User: The target is the ATP synthase epsilon chain from Lachnospiraceae, or possibly one domain of it: MEALMQLQIITPDHLMCDESVKMVEMRTAEGEIGVLPGHIPVTVMMAPGVTHITKADGSIRHIAIHDGFVEIQPDKVSIMAEIAEWPEEVDLDRAKAALSRARERITNPGPDTDIARARRAWARAAARIELLTREW

The starting design is a 68-residue minibinder: MKISKYRGYLALTDDKDPSSGILLLRIKNPTPEEIERLKRFVLKILKKAGVPEEEAKRIAEEFIRRVR

Predicted structure:
Amino acid sequence: MEALMQLQIITPDHLMCDESVKMVEMRTAEGEIGVLPGHIPVTVMMAPGVTHITKADGSIRHIAIHDGFVEIQPDKVSIMAEIAEWPEEVDLDRAKAALSRARERITNPGPDTDIARARRAWARAAARIELLTREW
Amino acid sequence: MKISKYRGYLALTDDKDPSSGILLLRIKNPTPEEIERLKRFVLKILKKAGVPEEEAKRIAEEFIRRVR
């Protein structure tokens, strides 16, 4: 019998997810963190990436989360995301174009180029592409 | 505190409750800056778990060594 915890994913405009889950795997500022029921309380900043949600039945859903933070508690995970996108909400061609623009800024920076911002934009586009193209 | 592997993650677990999972972490090709930030994060987690400072430093150093 496997333990469950509640997952909420909230954006300013929507409740994206509110369900019982077995595990959540997230891209964070500290690296990729896996959360199981009973995890010690901690709050971390999210990084752009695909979050993997293992549902109670063992199936896995995927959602791109770009900015925000996650509050982890033993029986609940709350993701407060600025932007969260299910696969059907992402345009692959736009994501590829965004990736190309960010890569150009990184490889051919000007004197005023904010490299860190360009790398974050690259990471967001990469997460969107991964969400739509990866065989999960 | 125990350091082990779980489903591709490096796991930090409480000896009294090995199923609880204090931290499951995976990081690919971390930069030196990411390593330093991660070390501070692991120390914060261990302090929250009630681990004495000197023991927490030793555990964090070992965790970071294994991440690389």

How does it sit on the target?

Model: Its third strand pairs with a target strand, with binder L24 and R26 making backbone hydrogen bonds to target G34 and E32. Binder Y9 lies across the same stretch, while F41, I45 and K48 on the first helix cover a largely nonpolar patch that includes target I33, I40, V42 and V44. All structures and binding effects here, however plausible, are computed rather than measured.

User: What does D14K do to the binder?

Model: D14 is a loop residue with no lasting target contact. The variant is a better predicted binder and becomes the current lead. K14 makes no steady contact either, so contacts do not explain the gain, though added positive charge may suit this acidic target.

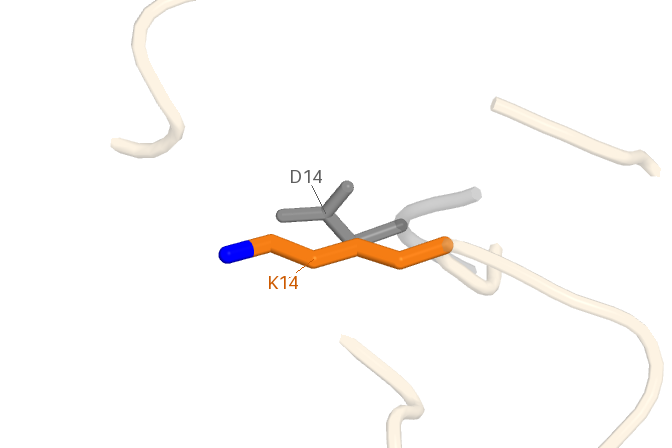
D14K, with the old side chain gray and the new one orange; target residues, blue in other close-ups, are too distant to appear. In every panel, a dashed line is a polar contact in that particular model; a bond that most other predictions lack is treated as absent in the text.

User: What about F41N?

Model: F41, on the first helix, rests against target E30, I33, V42 and V44. With asparagine there, the design underperforms badly in silico. No reliable bound arrangement emerges, probably because a small polar amide cannot replace a phenyl ring on this hydrophobic surface.

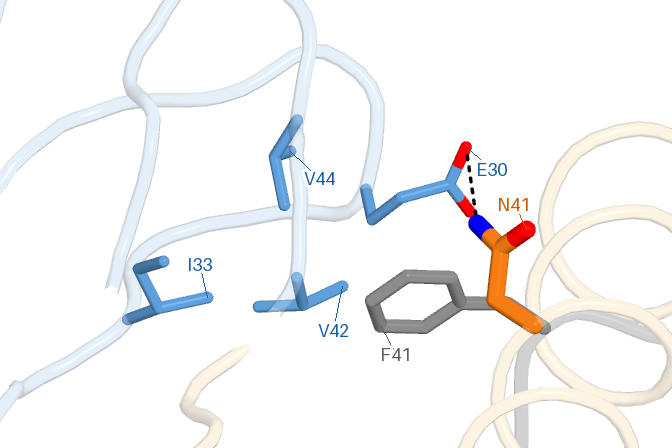
F41N beside target E30, I33, V42 and V44.

User: And Y9I?

Model: Y9, on the second strand, hydrogen-bonds to target E25 and lies against it and E32, I33 and G34. This variant is far inferior to the current lead by the score. Its placement becomes uncertain, and the likely reason is that isoleucine has neither the flat ring nor the hydroxyl.

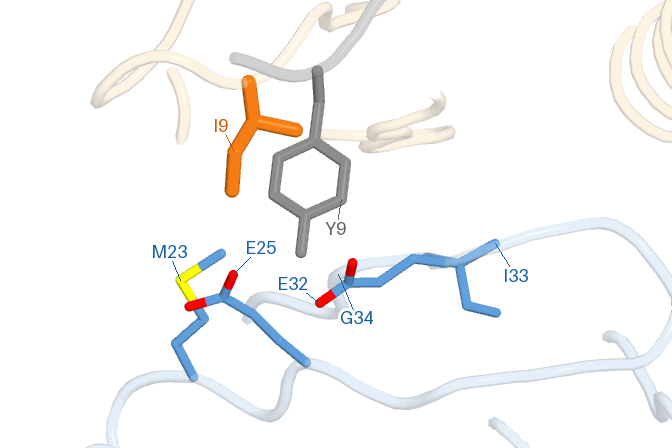
Y9I with target M23, E25, E32, I33 and G34.

User: How does I22L fare?

Model: I22, on the third strand, touches target I40. Predicted binding is about the same, so the current lead stays. Leucine still meets I40 and shows a backbone hydrogen bond to target H39, suggesting that either aliphatic shape fits.

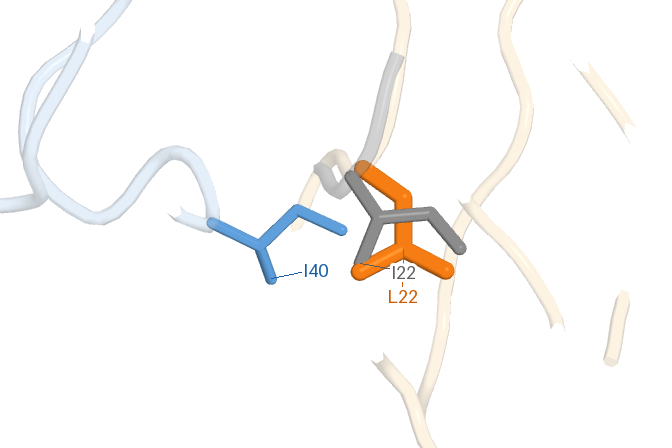
I22L next to target I40.

User: What happens with L24F?

Model: L24 pairs its backbone with target G34 and nestles against G34 and L36. The modelled interface deteriorates. Phenylalanine keeps the same contacts, so they do not account for the decline; perhaps the rigid ring fits less comfortably beside the paired strands.

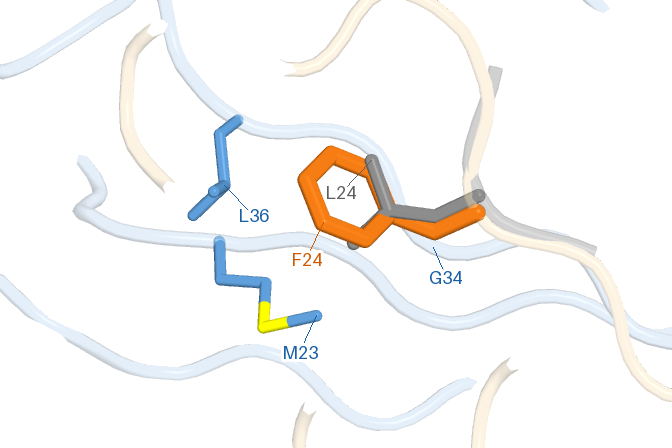
L24F with target M23, G34 and L36.

User: And F41W?

Model: The phenylalanine covers target E30, I33, V42 and V44. Tryptophan makes the design a poorer predicted binder. It keeps E30, I33 and V42 but loses V44, and binder L25 shifts from target E30 to G31. The larger ring seems to sit differently and disturb its surroundings.

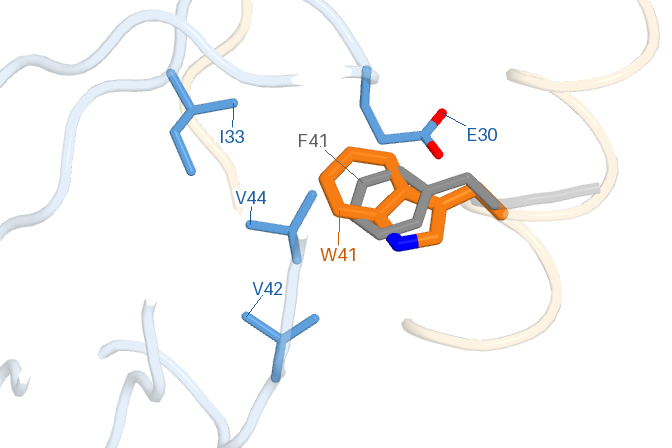
F41W among target E30, I33, V42 and V44.

User: What does G21R do?

Model: G21, in the loop before the third strand, only grazes target G38, H39 and I40. The variant outperforms in silico, so the current lead now carries D14K and G21R. Arginine lies against target L36, and its long side chain probably supplies packing that glycine cannot.

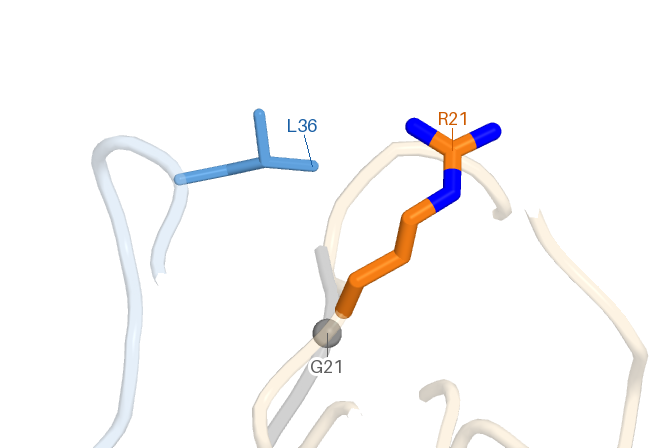
G21R beside target L36.

User: How about L24A?

Model: L24 contacts target G34 and L36 from the paired strand. With alanine, the design is a much poorer predicted binder and has no dependable docking. Alanine can make the same backbone bond, so the strand pairing apparently needs side-chain packing as well.

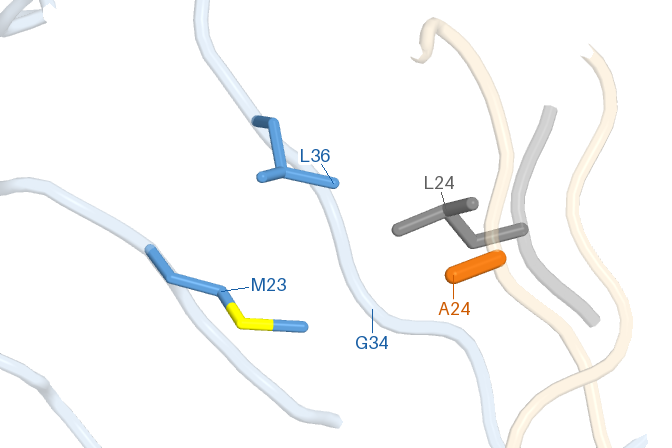
L24A with target M23, G34 and L36.

User: What comes of I45V?

Model: I45, on the first helix, meets target I40 and V42. The variant is roughly level by the score and is not kept. Valine reaches only I40, and binder I22 loses its packing against that residue, which suggests some slack in this part of the patch.

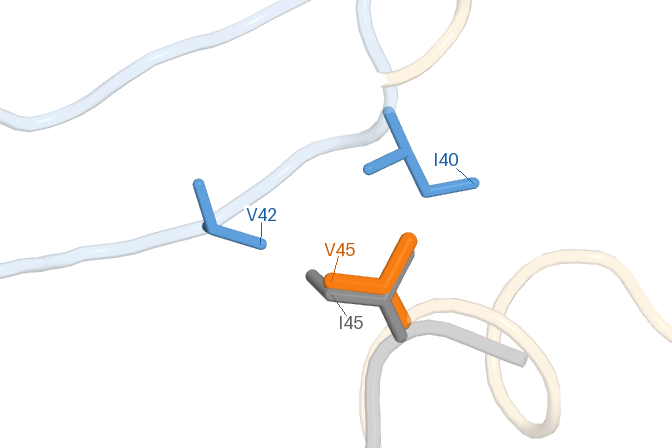
I45V near target I40 and V42.

User: And Y9Q?

Model: The tyrosine bonds to target E25 and spans E32 through G34. The modelled interface deteriorates sharply, leaving no trustworthy placement. Glutamine can donate hydrogen bonds, so that ability alone seems insufficient without the ring's reach and surface.

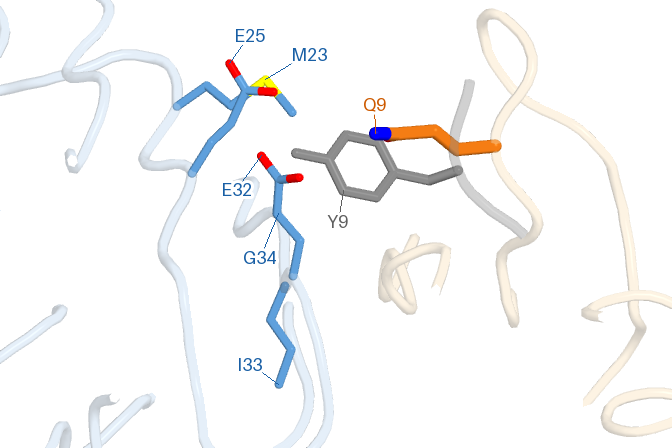
Y9Q laid onto the earlier design's pose, with target M23, E25, E32, I33 and G34.

User: What is the effect of L23R?

Model: L23, on the third strand, just brushes target H39. The variant is greatly inferior by the score, and its position on the target is unresolved. So faint a contact hardly explains this, but a long, charged side chain might crowd the interface or upset the binder's fold.

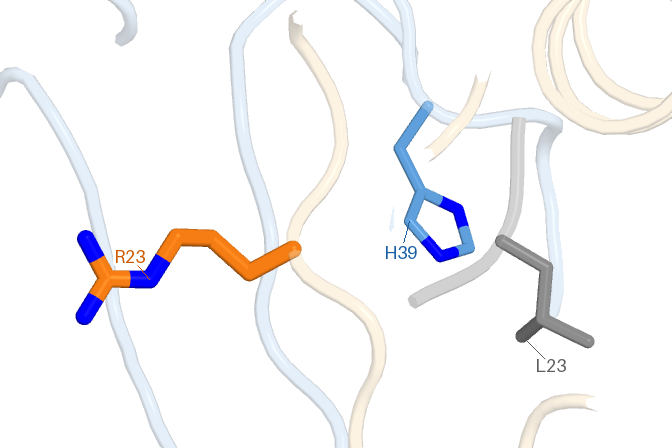
L23R superposed on the earlier design's pose, near target H39.

User: How does I22V compare?

Model: In the current lead, I22 rests on target I40 and makes backbone hydrogen bonds to H39 and I40. The variant performs about equally in silico and is not carried forward. Valine keeps the packing and the H39 bond but lacks the I40 bond, so a smaller aliphatic residue appears adequate.

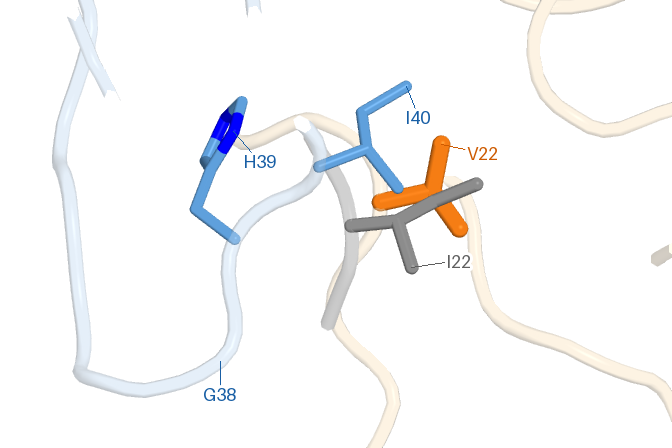
I22V with target G38, H39 and I40.

User: What about Y9N?

Model: Y9 lies over target E32, I33 and G34 while bonding to E25. Asparagine gives a far poorer predicted binder, with no convincing bound arrangement. As with isoleucine and glutamine, the likely problem is the loss of a broad ring bearing a polar tip.

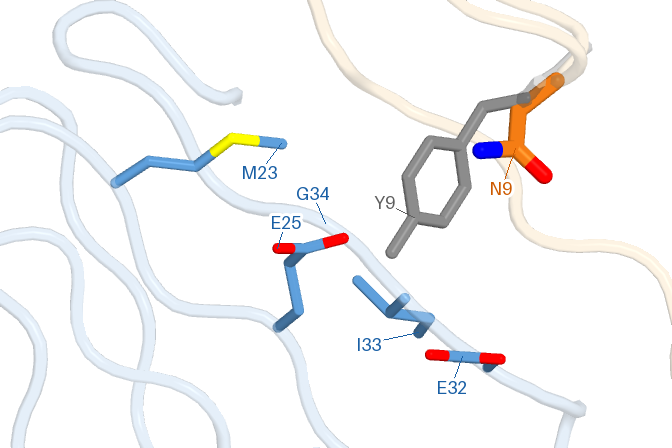
Y9N overlaid on the earlier design's pose, with target M23, E25, E32, I33 and G34.

User: And L23A?

Model: L23 has only a glancing contact with target H39. The modelled interface improves, and L23A joins D14K and G21R in the current lead. Alanine still only skims H39, but binder L25 moves from target E30 to I33, and binder I45 loses target V42. Less bulk may let the strand settle with L25 on a more hydrophobic partner, which would also fit the result with arginine.

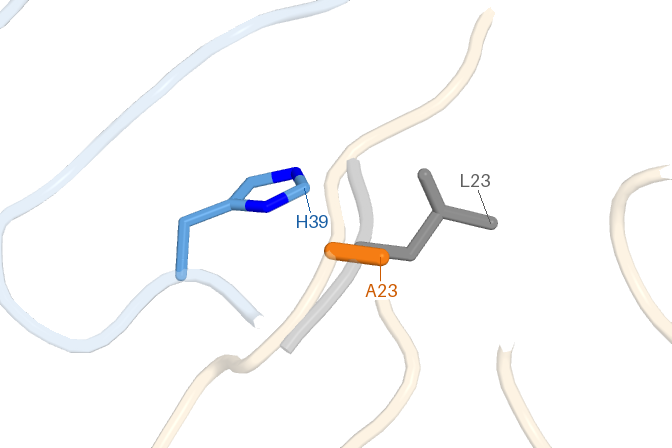
L23A near target H39.

User: What does R21G do?

Model: R21 leans on target L36, and this mutation restores the starting glycine. The variant underperforms in silico, so arginine stays. Glycine scarcely reaches target G38 and H39 and loses L36, supporting the idea that this contact is useful.

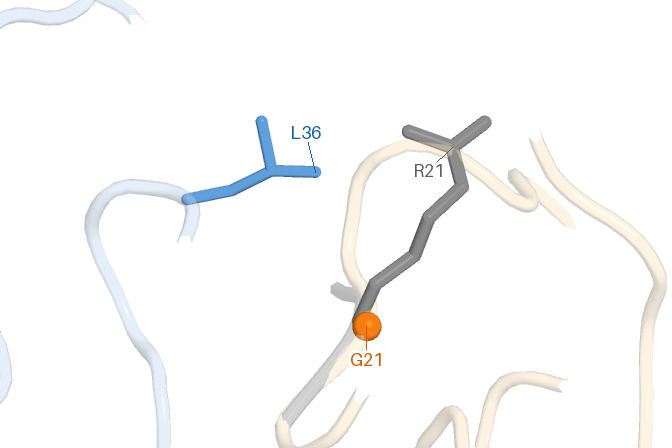
R21G beside target L36.

User: How does R37F fare?

Model: In the current lead, R37 on the first helix sits against target A29 and E30, hydrogen-bonding to the A29 backbone and forming a salt bridge with E30. By the score, the variant is far inferior. It cannot be placed reliably, presumably because phenylalanine offers this acidic loop neither charge nor a side-chain hydrogen bond.

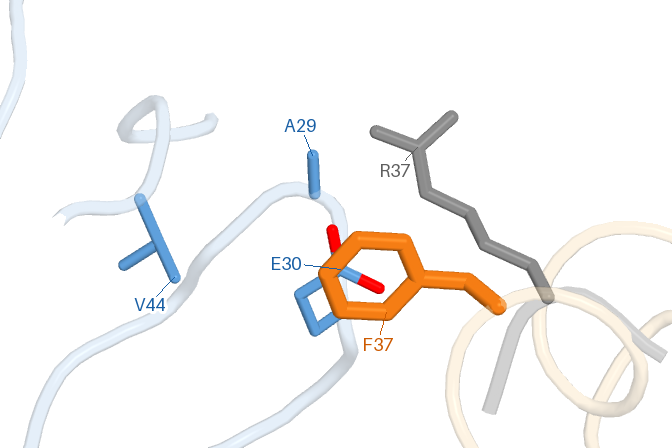
R37F laid onto the earlier design's pose, with target A29, E30 and V44.

User: And K44E?

Model: K44, also on the first helix, has no persistent target contact. The modelled interface is essentially unchanged, and the current lead stands. Glutamate finds no steady partner either, so positive charge does not seem to matter equally everywhere on the binder.

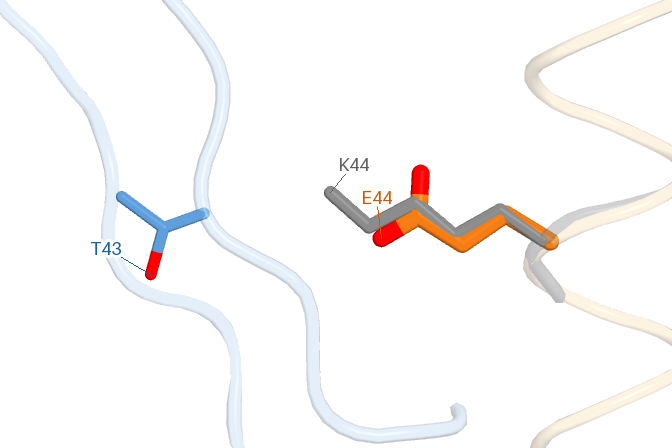
K44E near target T43.

User: Which design comes out best overall?

Model: The one carrying D14K, G21R and L23A, a far better predicted binder than the start, with a confidently modelled interface: MKISKYRGYLALTKDKDPSSRIALLRIKNPTPEEIERLKRFVLKILKKAGVPEEEAKRIAEEFIRRVR

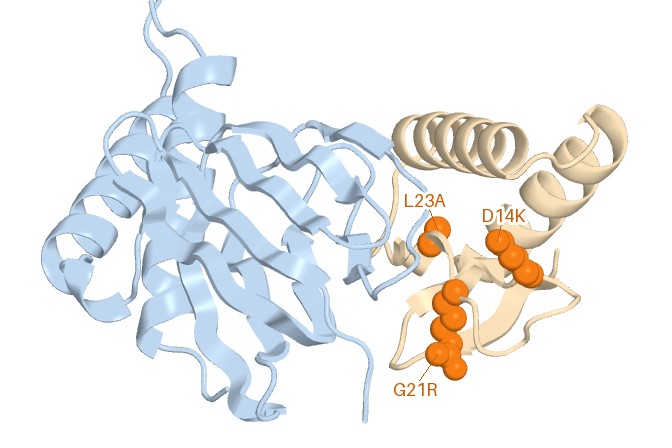
The whole final complex, with the target pale blue, the binder pale orange and the side chains changed by D14K, G21R and L23A as orange spheres.

User: What does this target want from a binder?

Model: The predictions favor a strand that pairs with target E32 and G34 through binder R26 and L24, with leucine preferred over alanine or phenylalanine at 24. Around it, they favor tyrosine at binder position 9 to reach target E25, phenylalanine at 41 to cover target I33 and V44, and arginine at 37 to engage target A29 and E30.

Modelled binding also benefits from arginine at binder position 21 against target L36, a small residue at 23 and lysine at 14. Binder positions 22 and 45 tolerate the similar aliphatic residues tried, and 44 accepts a charge reversal. The predictions weigh against removing the rings at 9 or 41, enlarging the ring at 41, putting arginine at 23, and trading the charge at 37 for a nonpolar ring.